# A Nanobody Against a Pyridoxamine 5'-Phosphate Oxidase N-Terminal Domain-Containing Protein, Edit by Edit

Our target was a pyridoxamine 5'-phosphate oxidase N-terminal domain-containing protein from an Omnitrophica bacterium.

Target sequence: MNLPLAVANFLKRQSFVIVSTLDEKGRIHSSAKGIVSIDEKGNIYIIDLYKKKTFKNLQNNRTISITAVDEKRFLGFSVKGKAKIVEKKDIPEIVIKEWDKKVVERISKRLIRHVQDQKENLLHPEAKFPLPEYLIVVEPQELVDLSPQELRKV

Starting nanobody, numbered straight along the chain: QVQLQESGGGLVQAGGSLRLSCAASRSLSNLLFMNWYRQPPGMQRELVATIFSNGVTEYADSVKGRFTISRDRARNTVYLQMNSLKPEDTGVYYCNADLFTGPRRTVKAYWGQGTQVTVSS

The predicted pose of the binder on its target:
């Protein structure tokens, strides 16, 4: 399914999305992850820093859901699809660069907040950033509009 | 089948205004959102503005504060009010509607034929 650009832009604006996968017993596991990029076909690129439950689930079951809500604007979408795991050594350089940019943006926002709260020098200038361990590539298959139906009359 | 027809394009001097209209051939009760795209000369089509089903609007940074998307449900029409026009706003403007089809899990896009906007300096 081609993901509409308005949905792709909405998802990319979110600080995080909820990534849901299925374990070996069919139970849902959810975690918060950042979208790195979305390509022109609508494939969603998510870097994961650790090979934990999400990684294990996707090795056995490619079923995945990506969900985001903007409560203030009453917007929300869920994208259901299939995931592919890309190992660290095979992650495209352009994806790594996009992730690095997002990390820098997060650190800049945190520093501004510390200055505004008069909390000085809480961050070390040489703090190490976690390196990505693998990439999740989501092929969209279904879209769900999560906005309240009564507000769709506007 | 939904047909979209744009109108209101033309030649305008920089600093001027235009209002584009996009009329749908019938009611869009299963509408997800309406969009305006533009294609500048020699460039790829780019998203300009979106109006979601709940009336929330979003704009490309290049047009924010100058362009306004709105919808008239009774006339099955969406508008793009374009103020403070610049030569770089020149291009073909396309209306686009994304509708849920079949089971509410798939989306289909409908496109108008486009209307030319030319902004002279």
């Amino acid at each position: 399914m081609n993901l509409p650009l308005a949905v792709a832009n909405f998802l990319k604006r979110q600080s995080f999305v909820i990534v849901s996968t299925l374990d070996e017993k069919g139970r849902i596991h959810s975690s918060a992850k950042g979208i790195v990029s979305i390509d022109e076909k609508g494939n969603i690129y998510i870097i994961d820093l650790y090979k934990k439950k999400t990684f294990k689930n996707l090795q056995n079951n490619r079923t995945i859901s990506i969900t985001a809500v903007d409560e203030k604007r009453f917007l929300g979408f869920s994208v259901k699809g299939k995931a592919k795991i890309v190992e660290k050594k095979d992650i495209p350089e352009i994806v790594i660069k996009e992730w690095d940019k997002k990390v820098v943006e997060r650190i800049s926002k945190r520093l501004i907040r510390h200055v505004q709260d008069q909390k000085e020098n809480l961050l070390h200038p040489e703090a190490k950033f976690p390196l990505p361990e693998y990439l999740i590539v989501v092929e969209p298959q279904e879209l769900v509009d999560l906005s309240p139906q009564e507000l769709r009359k506007v | 089948q939904v047909q979209l027809q744009e109108s209101g394009g033309g030649l305008v001097q920089a600093g001027g205004s235009l209002r584009l209209s996009c009329a749908a051939s019938r009611s869009l009760s299963n509408l997800l959102f309406m969009n305006w795209y533009r294609q500048p000369p020699g460039m790829q089509r780019e998203l300009v503005a979106t109006i979601f089903s709940n009336g929330v609007t979003e704009y490309a940074d290049s047009v924010k504060g100058r362009f306004t998307i709105s919808r008239d449900r009774a006339r099955n029409t969406v508008y793009l009010q374009m103020n403070s026009l610049k030569p770089e706003d020149t291009g073909v403007y396309y209306c686009n509607a994304d509708l849920f089809t079949g089971p509410r899990r798939t989306v289909k896009a409908y496109w108008g034929q486009g209307t030319q906007v030319t902004v002279s300096s």

Every structure and every binding outcome here was computed by a model; none was measured.

## F52Y, F100Q and P103R

We began with three edits. Phe52, in the nanobody's second binding loop, lay against the target's Leu75 and Phe77. Phe100, in the third loop, touched the target's Leu143 and Asp145. Pro103, also in the third loop, had no lasting contact.

Together, F52Y, F100Q and P103R were predicted to strengthen binding to the target, and this design became the reference. Tyr52 kept both contacts. The Gln100 side chain hydrogen-bonded to the backbone of Leu143, while Arg103 still touched nothing steadily. Elsewhere, the binder's Phe33 reached Phe77, and its Tyr37 let go of Leu5. The new hydrogen bond may have helped, but the three edits came as a package, so none can claim the gain.

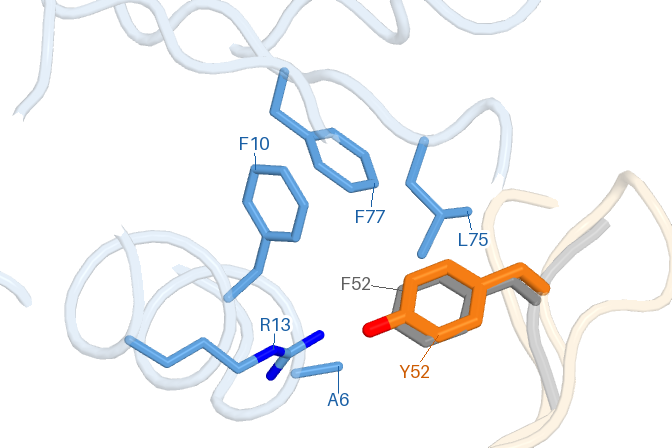
Close-up of F52Y, with the old side chain in gray, the new one in orange and target residues Ala6, Phe10, Arg13, Leu75 and Phe77 in blue. Throughout, dashed lines are the polar contacts of just the one model drawn; some don't hold up in repeat predictions, and the text doesn't count them.

## S53Y and V107W

Next came two larger side chains. Ser53, in the second loop, touched the target's Arg152 and shared a backbone-to-backbone hydrogen bond with Lys153. Val107, late in the third loop, sat against Pro4 and Leu143.

Within the binder, the S53Y and V107W changes were predicted to decrease its affinity for the target by a large margin. The reference stayed put. Oddly, the contact list grew: Tyr53 met Leu151 and Arg152, though the bond to Lys153 was gone, and Trp107 spread over Met1, Asn2, Leu3, Pro4 and Leu143, with a side-chain hydrogen bond to the backbone of Asn2. The contacts don't explain the drop; the cost of fitting so much bulk is one possibility.

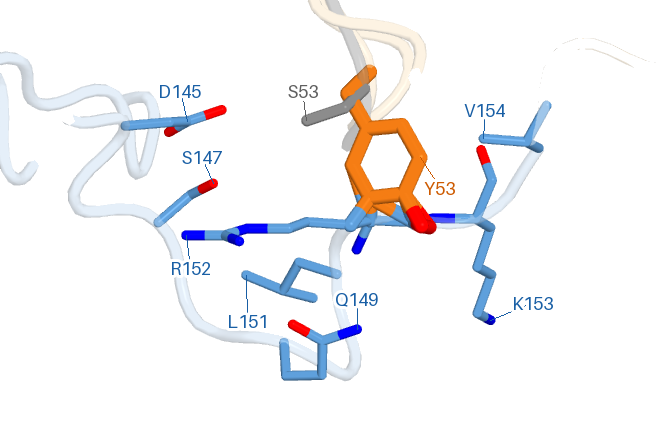
Close-up of S53Y, with target residues Asp145, Ser147, Gln149, Leu151, Arg152, Lys153 and Val154.

## R105K

Here was a single edit, so whatever happened belonged to it. Arg105, in the third loop, hydrogen-bonded backbone to backbone with the target's Leu143, and its side chain rested on Val144.

With R105K, the association of this binder with the target was predicted to hold at about the same level, and the reference did not change. Lys105 kept the backbone pairing but lost the contact with Val144. Lysine carries the same positive charge as arginine, and the shared backbone bond survived, which probably accounts for the small effect.

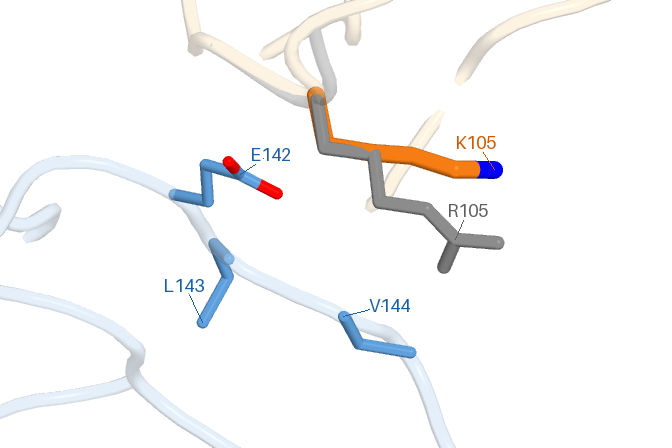
Close-up of R105K, with target residues Glu142, Leu143 and Val144.

## F33Y and S53D

Phe33, in the first loop, nestled among the target's Pro4, Ala6, Val7 and Phe77. Ser53 still had its contact with Arg152 and its backbone bond to Lys153.

Predicted binding strength for the F33Y and S53D variant was far lower than for the reference, which we kept. Tyr33 held on to Ala6 and Val7 but lost Pro4 and Phe77. Asp53 still touched Arg152, without the bond to Lys153, and the binder's Asp98 lost Pro4. Tyrosine brings a polar hydroxyl to a largely nonpolar patch, a likely part of the problem, though S53D could share the blame.

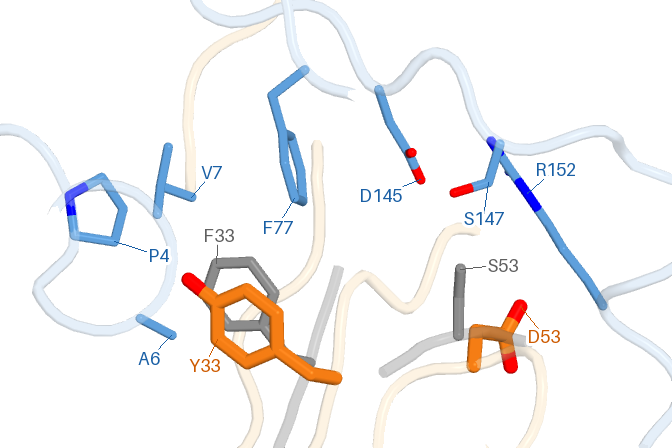
Close-up of F33Y and S53D, with target residues Pro4, Ala6, Val7, Phe77, Asp145, Ser147 and Arg152.

## N54G, E58D and Q100F

Now three edits across two loops. The Asn54 side chain hydrogen-bonded to the backbone of the target's Arg73 and Phe74 and also touched Leu151. Glu58 formed salt bridges with Arg13 and Arg73. Gln100 had its hydrogen bond to the backbone of Leu143.

N54G, E58D and Q100F were predicted to leave binding to the target about unchanged, so none was carried forward. Gly54 kept only a faint touch on Leu151. Asp58 preserved both salt bridges, and Phe100 settled against Leu143 and Asp145. Thr106 picked up Met1, while Ser53 lost Arg152 and Lys153, and Arg105 lost Val144. Losses and gains may have offset one another, with the retained negative charge at 58 helping.

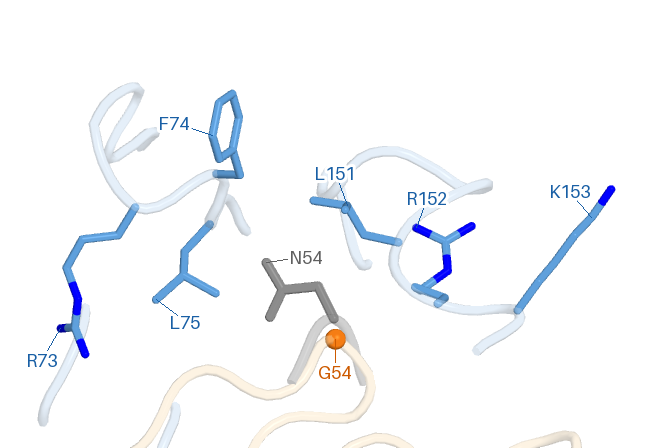
Close-up of N54G, with target residues Arg73, Phe74, Leu75, Leu151, Arg152 and Lys153.

## F33Y and T50R

F33Y came round again with a different partner. Phe33 still contacted Pro4, Ala6, Val7 and Phe77; Thr50, in the second loop, only grazed Ala6.

Within the binder, the F33Y and T50R changes were predicted to decrease its affinity for the target sharply, and the reference stood. Tyr33 was left with Ala6 alone, and Arg50 also leaned on Ala6. Other contacts fell away: Leu47 with Leu5, Asp98 with Pro4, and Ser53's backbone bond with Lys153. A large, charged arginine seems a poor match for small, nonpolar Ala6, but the tyrosine may have contributed too.

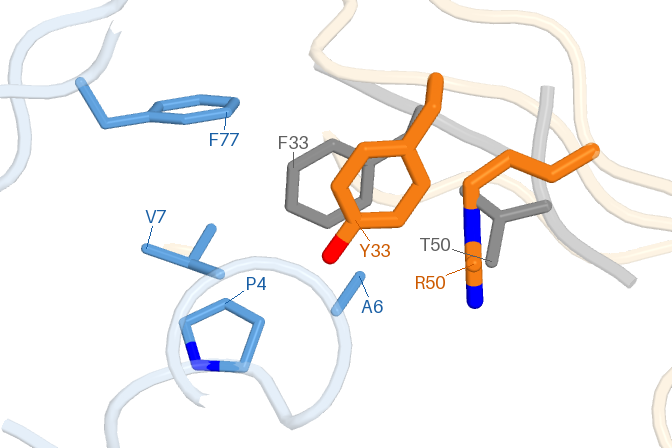
Close-up of F33Y and T50R, with target residues Pro4, Ala6, Val7 and Phe77.

## N54T, V56Y and Q100L

Asn54 and Gln100 were as before, both hydrogen-bonding to target backbone. Val56, in the second loop, touched Arg73 and Leu75.

With N54T, V56Y and Q100L, the association of this binder with the target was predicted to hold about level, and the reference remained. Thr54 kept Leu151 but not the hydrogen bonds. Tyr56 retained its contacts and added a hydrogen bond to Arg73. Leu100 lay against Leu143, and Thr106 gained Met1. Meanwhile Thr57 lost its backbone hydrogen bond to Arg73, and Glu58 lost its salt bridge with that same arginine. It looks like a trade around Arg73, with no clear net gain.

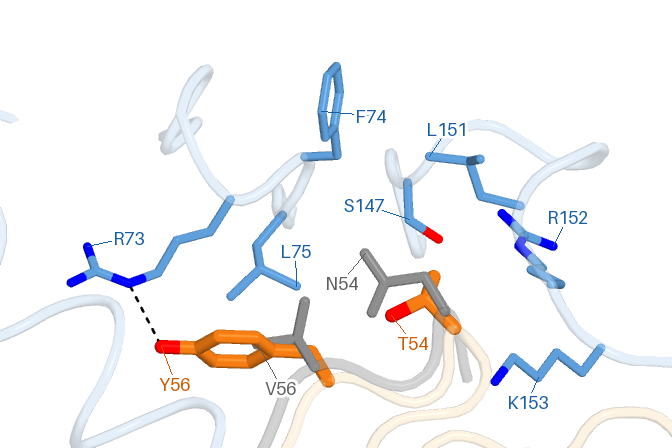
Close-up of N54T and V56Y, with target residues Arg73, Phe74, Leu75, Ser147, Leu151, Arg152 and Lys153.

## Q100L

This design tested one of those edits alone. Gln100's side chain was hydrogen-bonded to the backbone of Leu143.

Predicted binding strength for the Q100L variant was higher than for the reference, and Leu100 was carried forward. The hydrogen bond disappeared, replaced by direct contact between the binder's Leu100 and the target's Leu143. Two nonpolar side chains meeting is favorable chemistry, and here that probably outweighed the lost bond. Because the edit stood alone, the predicted gain was its own.

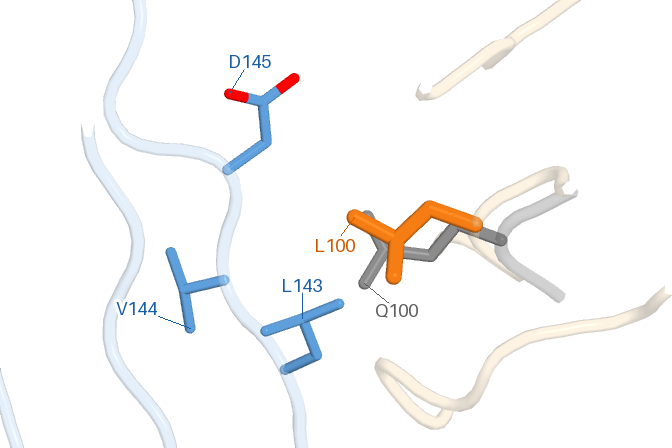
Close-up of Q100L, with target residues Leu143, Val144 and Asp145.

## N54Y, R105L and T106I

Asn54 was bonded to the backbone of Arg73 and Phe74 and touched Leu151. Arg105 paired with Leu143 through backbone and rested on Val144, though its charge sat near the target's like-charged Lys80. Thr106 made slight contact with Met1 and Gln141.

N54Y, R105L and T106I were predicted to weaken binding to the target greatly, and the reference held its place. The model could not place this variant reliably, so no new contacts can be read. Replacing a modest polar side chain at 54 with a bulky ring may have disrupted a snug spot, but the three edits cannot be separated.

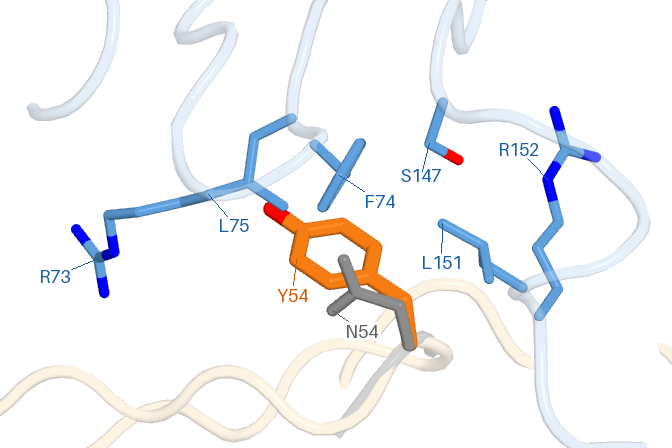
Close-up of N54Y laid onto the earlier design's pose, with target residues Arg73, Phe74, Leu75, Ser147, Leu151 and Arg152.

## F33M and S53Q

Back to positions 33 and 53. In the reference, Phe33 touched Pro4, Ala6 and Val7, and Ser53 had Arg152 plus the backbone bond with Lys153.

Within the binder, the F33M and S53Q changes were predicted to increase its affinity for the target, and the pair became part of the reference. Met33 kept Pro4 and Ala6, while Gln53 made only a slight contact with Gln149. Around them, Leu47, Thr50 and Tyr52 all gained Ala6. There were losses too: Asn54's bond to the Arg73 backbone and Glu58's packing against the Arg73 side chain. Methionine keeps position 33 nonpolar, which suits Pro4 and Ala6, but the credit belongs to the pair.

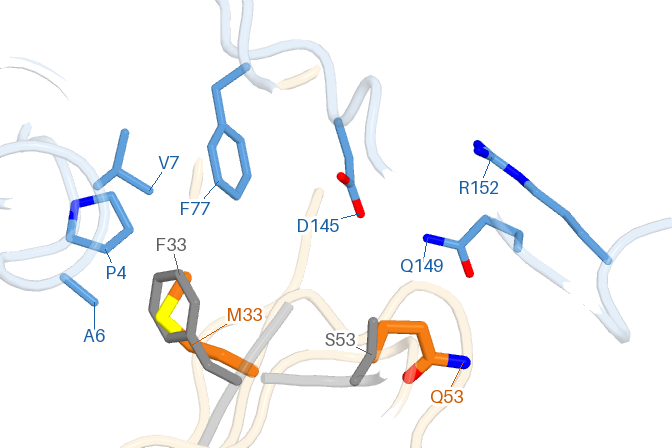
Close-up of F33M and S53Q, with target residues Pro4, Ala6, Val7, Phe77, Asp145, Gln149 and Arg152.

## Y52Q and D98T

Tyr52 now covered Ala6, Leu75 and Phe77. Asp98, at the start of the third loop, touched Pro4.

With Y52Q and D98T, the association of this binder with the target was predicted to deteriorate badly. Neither edit was kept. The modelled pose was too uncertain to yield contacts. Glutamine is polar and has no aromatic ring, so it was probably a weaker partner for Leu75 and Phe77; what D98T added is unknown.

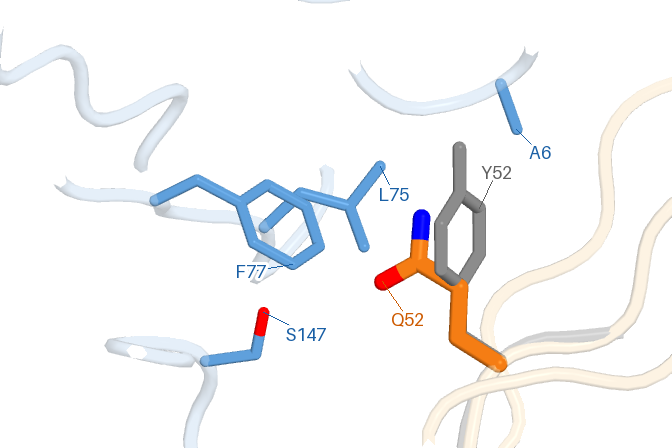
Close-up of Y52Q laid onto the earlier design's pose, with target residues Ala6, Leu75, Phe77 and Ser147.

## L32R, L100V and R104P

Leu32, in the first loop, sat against Phe77 and Asp145. Leu100 held Leu143. Arg104, in the third loop, brushed Gln141 and Glu142.

Predicted binding strength for the L32R, L100V and R104P variant was far lower than for the reference, which carried on unchanged. Again, the model gave no dependable placement to inspect. Arg32 would bring a charge to a spot where leucine had met Phe77, a plausible cost, but the trio leaves the cause open.

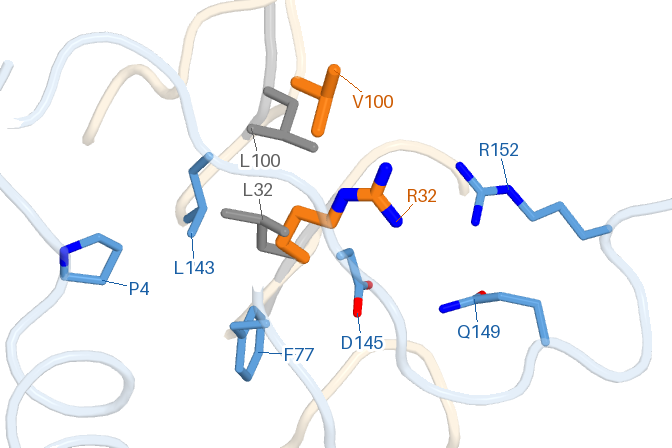
Close-up of L32R and L100V laid onto the earlier design's pose, with target residues Pro4, Phe77, Leu143, Asp145, Gln149 and Arg152.

## M33R, Y52F and T57K

Met33 touched Pro4 and Ala6, and Tyr52 covered Ala6, Leu75 and Phe77. Thr57, in the second loop, gave a hydrogen bond from its own backbone to Arg73.

M33R, Y52F and T57K were predicted to weaken binding to the target severely, so the reference was retained. No trustworthy interface emerged from the model. Arginine's positive charge is a poor match for the nonpolar surface of Pro4 and Ala6, which makes M33R a reasonable suspect, though not a proven one.

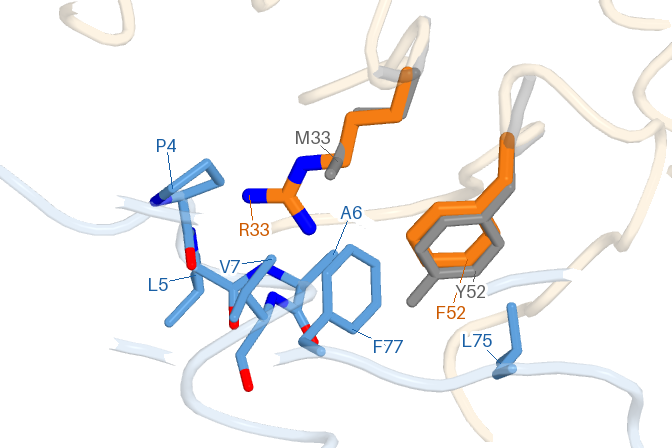
Close-up of Y52F and M33R laid onto the earlier design's pose, with target residues Pro4, Leu5, Ala6, Val7, Leu75 and Phe77.

## Y52F and T106D

Y52F returned in different company. Tyr52 had the same three contacts, and Thr106 touched Met1.

Within the binder, the Y52F and T106D changes were predicted not to alter its affinity for the target appreciably, and the reference stayed. Phe52 met Ala6, Leu75 and Phe77 just as tyrosine had. Asp106 still touched Met1, and Glu58 regained its packing on Arg73. Both aromatic rings offer a similar nonpolar face, which likely explains why position 52 lost so little.

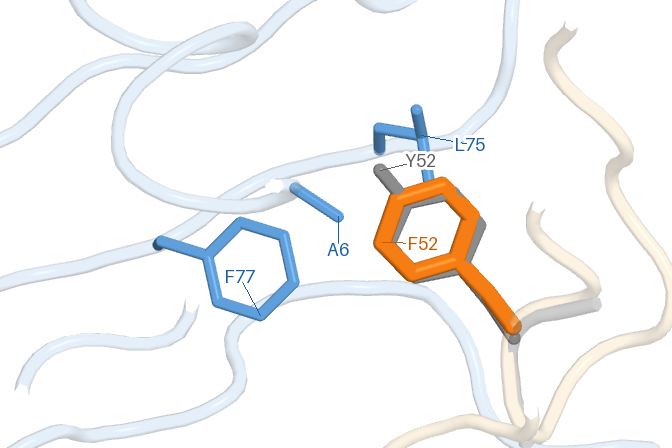
Close-up of Y52F, with target residues Ala6, Leu75 and Phe77.

## L100I

One edit again: Leu100, lying against the target's Leu143.

With L100I, the association of this binder with the target was predicted to hold, with no clear difference from the reference, which we kept. Ile100 made the same contact. Leucine and isoleucine are equal in size and equally nonpolar in character, so the similar result is easy to accept.

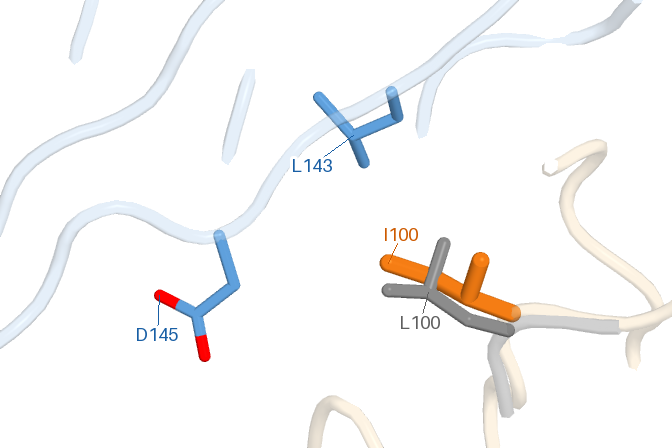
Close-up of L100I, with target residues Leu143 and Asp145.

## L32Y, T57V and R104K

Leu32 touched Phe77 and Asp145, Thr57 supplied its backbone bond to Arg73, and Arg104 lightly met Gln141 and Glu142.

Predicted binding strength for the L32Y, T57V and R104K variant was lower than for the reference, and the edits were dropped. Tyr32 and Val57 kept their predecessors' contacts, while Lys104 retained only a light touch on Glu142. Tyr37 gained Leu5, Asn54 gained a hydrogen bond to Ser147, and Glu58 packed on Arg73, but Met33 lost Ala6. That loss may matter; otherwise, the contacts don't account for the decline.

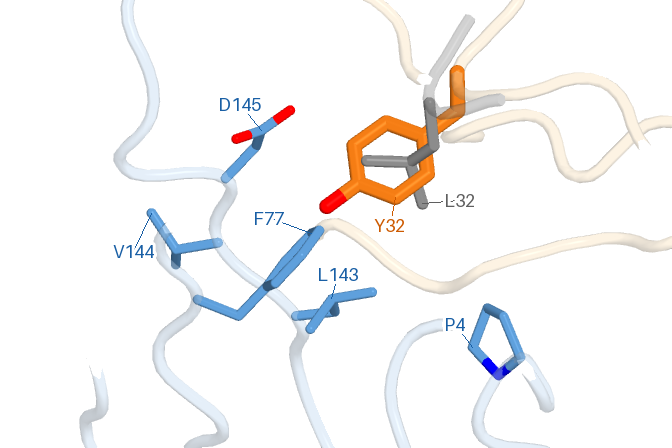
Close-up of L32Y, with target residues Pro4, Phe77, Leu143, Val144 and Asp145.

## L100M

Leu100 was once more the only residue edited, starting from its contact with Leu143.

L100M was predicted to leave binding to the target about unchanged, and Leu100 stayed in the reference. Met100 still lay against Leu143. Methionine is also nonpolar, and preserving that character probably mattered more than the exact side-chain shape.

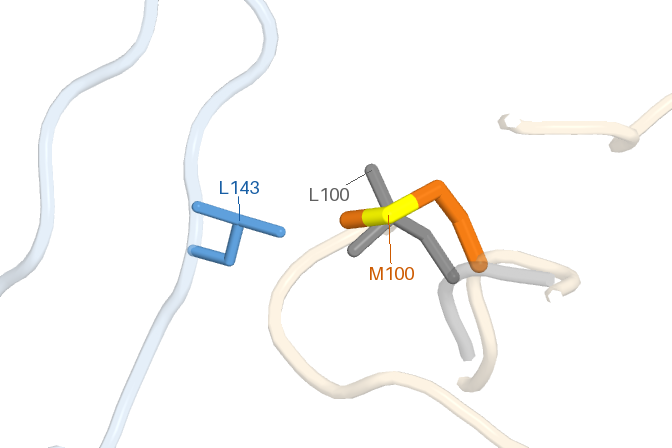
Close-up of L100M, with target residue Leu143.

## The overall best

The best design overall was the one that took F33M and S53Q on top of Q100L and the opening trio. Relative to the starting nanobody, it carried F33M, F52Y, S53Q, F100L and P103R, and its predicted binding was far stronger.

Final nanobody: QVQLQESGGGLVQAGGSLRLSCAASRSLSNLLMMNWYRQPPGMQRELVATIYQNGVTEYADSVKGRFTISRDRARNTVYLQMNSLKPEDTGVYYCNADLLTGRRRTVKAYWGQGTQVTVSS

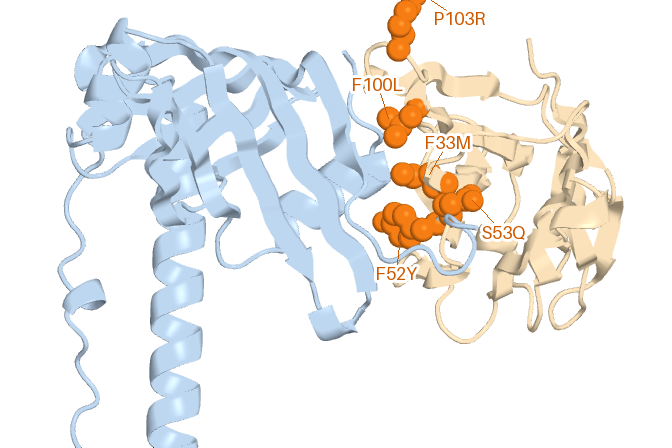
The whole final complex, with the target in pale blue, the binder in pale orange and the side chains that differ from the start as orange spheres.

## What this target wants from a binder

The predictions favor a nonpolar first-loop residue at position 33, facing Pro4 and Ala6. Methionine did well alongside S53Q; tyrosine and arginine appeared only in combinations that fell sharply. At 32, leucine remained the choice against Phe77 and Asp145, with the tyrosine and arginine results both clouded by companion edits.

At 52, they favor an aromatic ring over Ala6, Leu75 and Phe77. Tyrosine and phenylalanine looked nearly interchangeable, while glutamine came with a steep predicted loss, shared with D98T.

At 100, a medium-sized nonpolar side chain against Leu143 is the clearest lesson: leucine beat glutamine when tested alone, and isoleucine and methionine matched leucine.

Near Arg13 and Arg73, keep a negative charge at 58. Position 54 tolerated glycine and threonine in mixed sets, so its hydrogen bonds may be helpful rather than essential; tyrosine there is a risk. At 105, the backbone pairing with Leu143 accommodated either arginine or lysine.

Finally, be wary of added bulk at 53 and 107, and of arginine at 33 or 50. Those warnings come from combined edits, so they are cautions to test one at a time, and all of this advice still awaits experiment.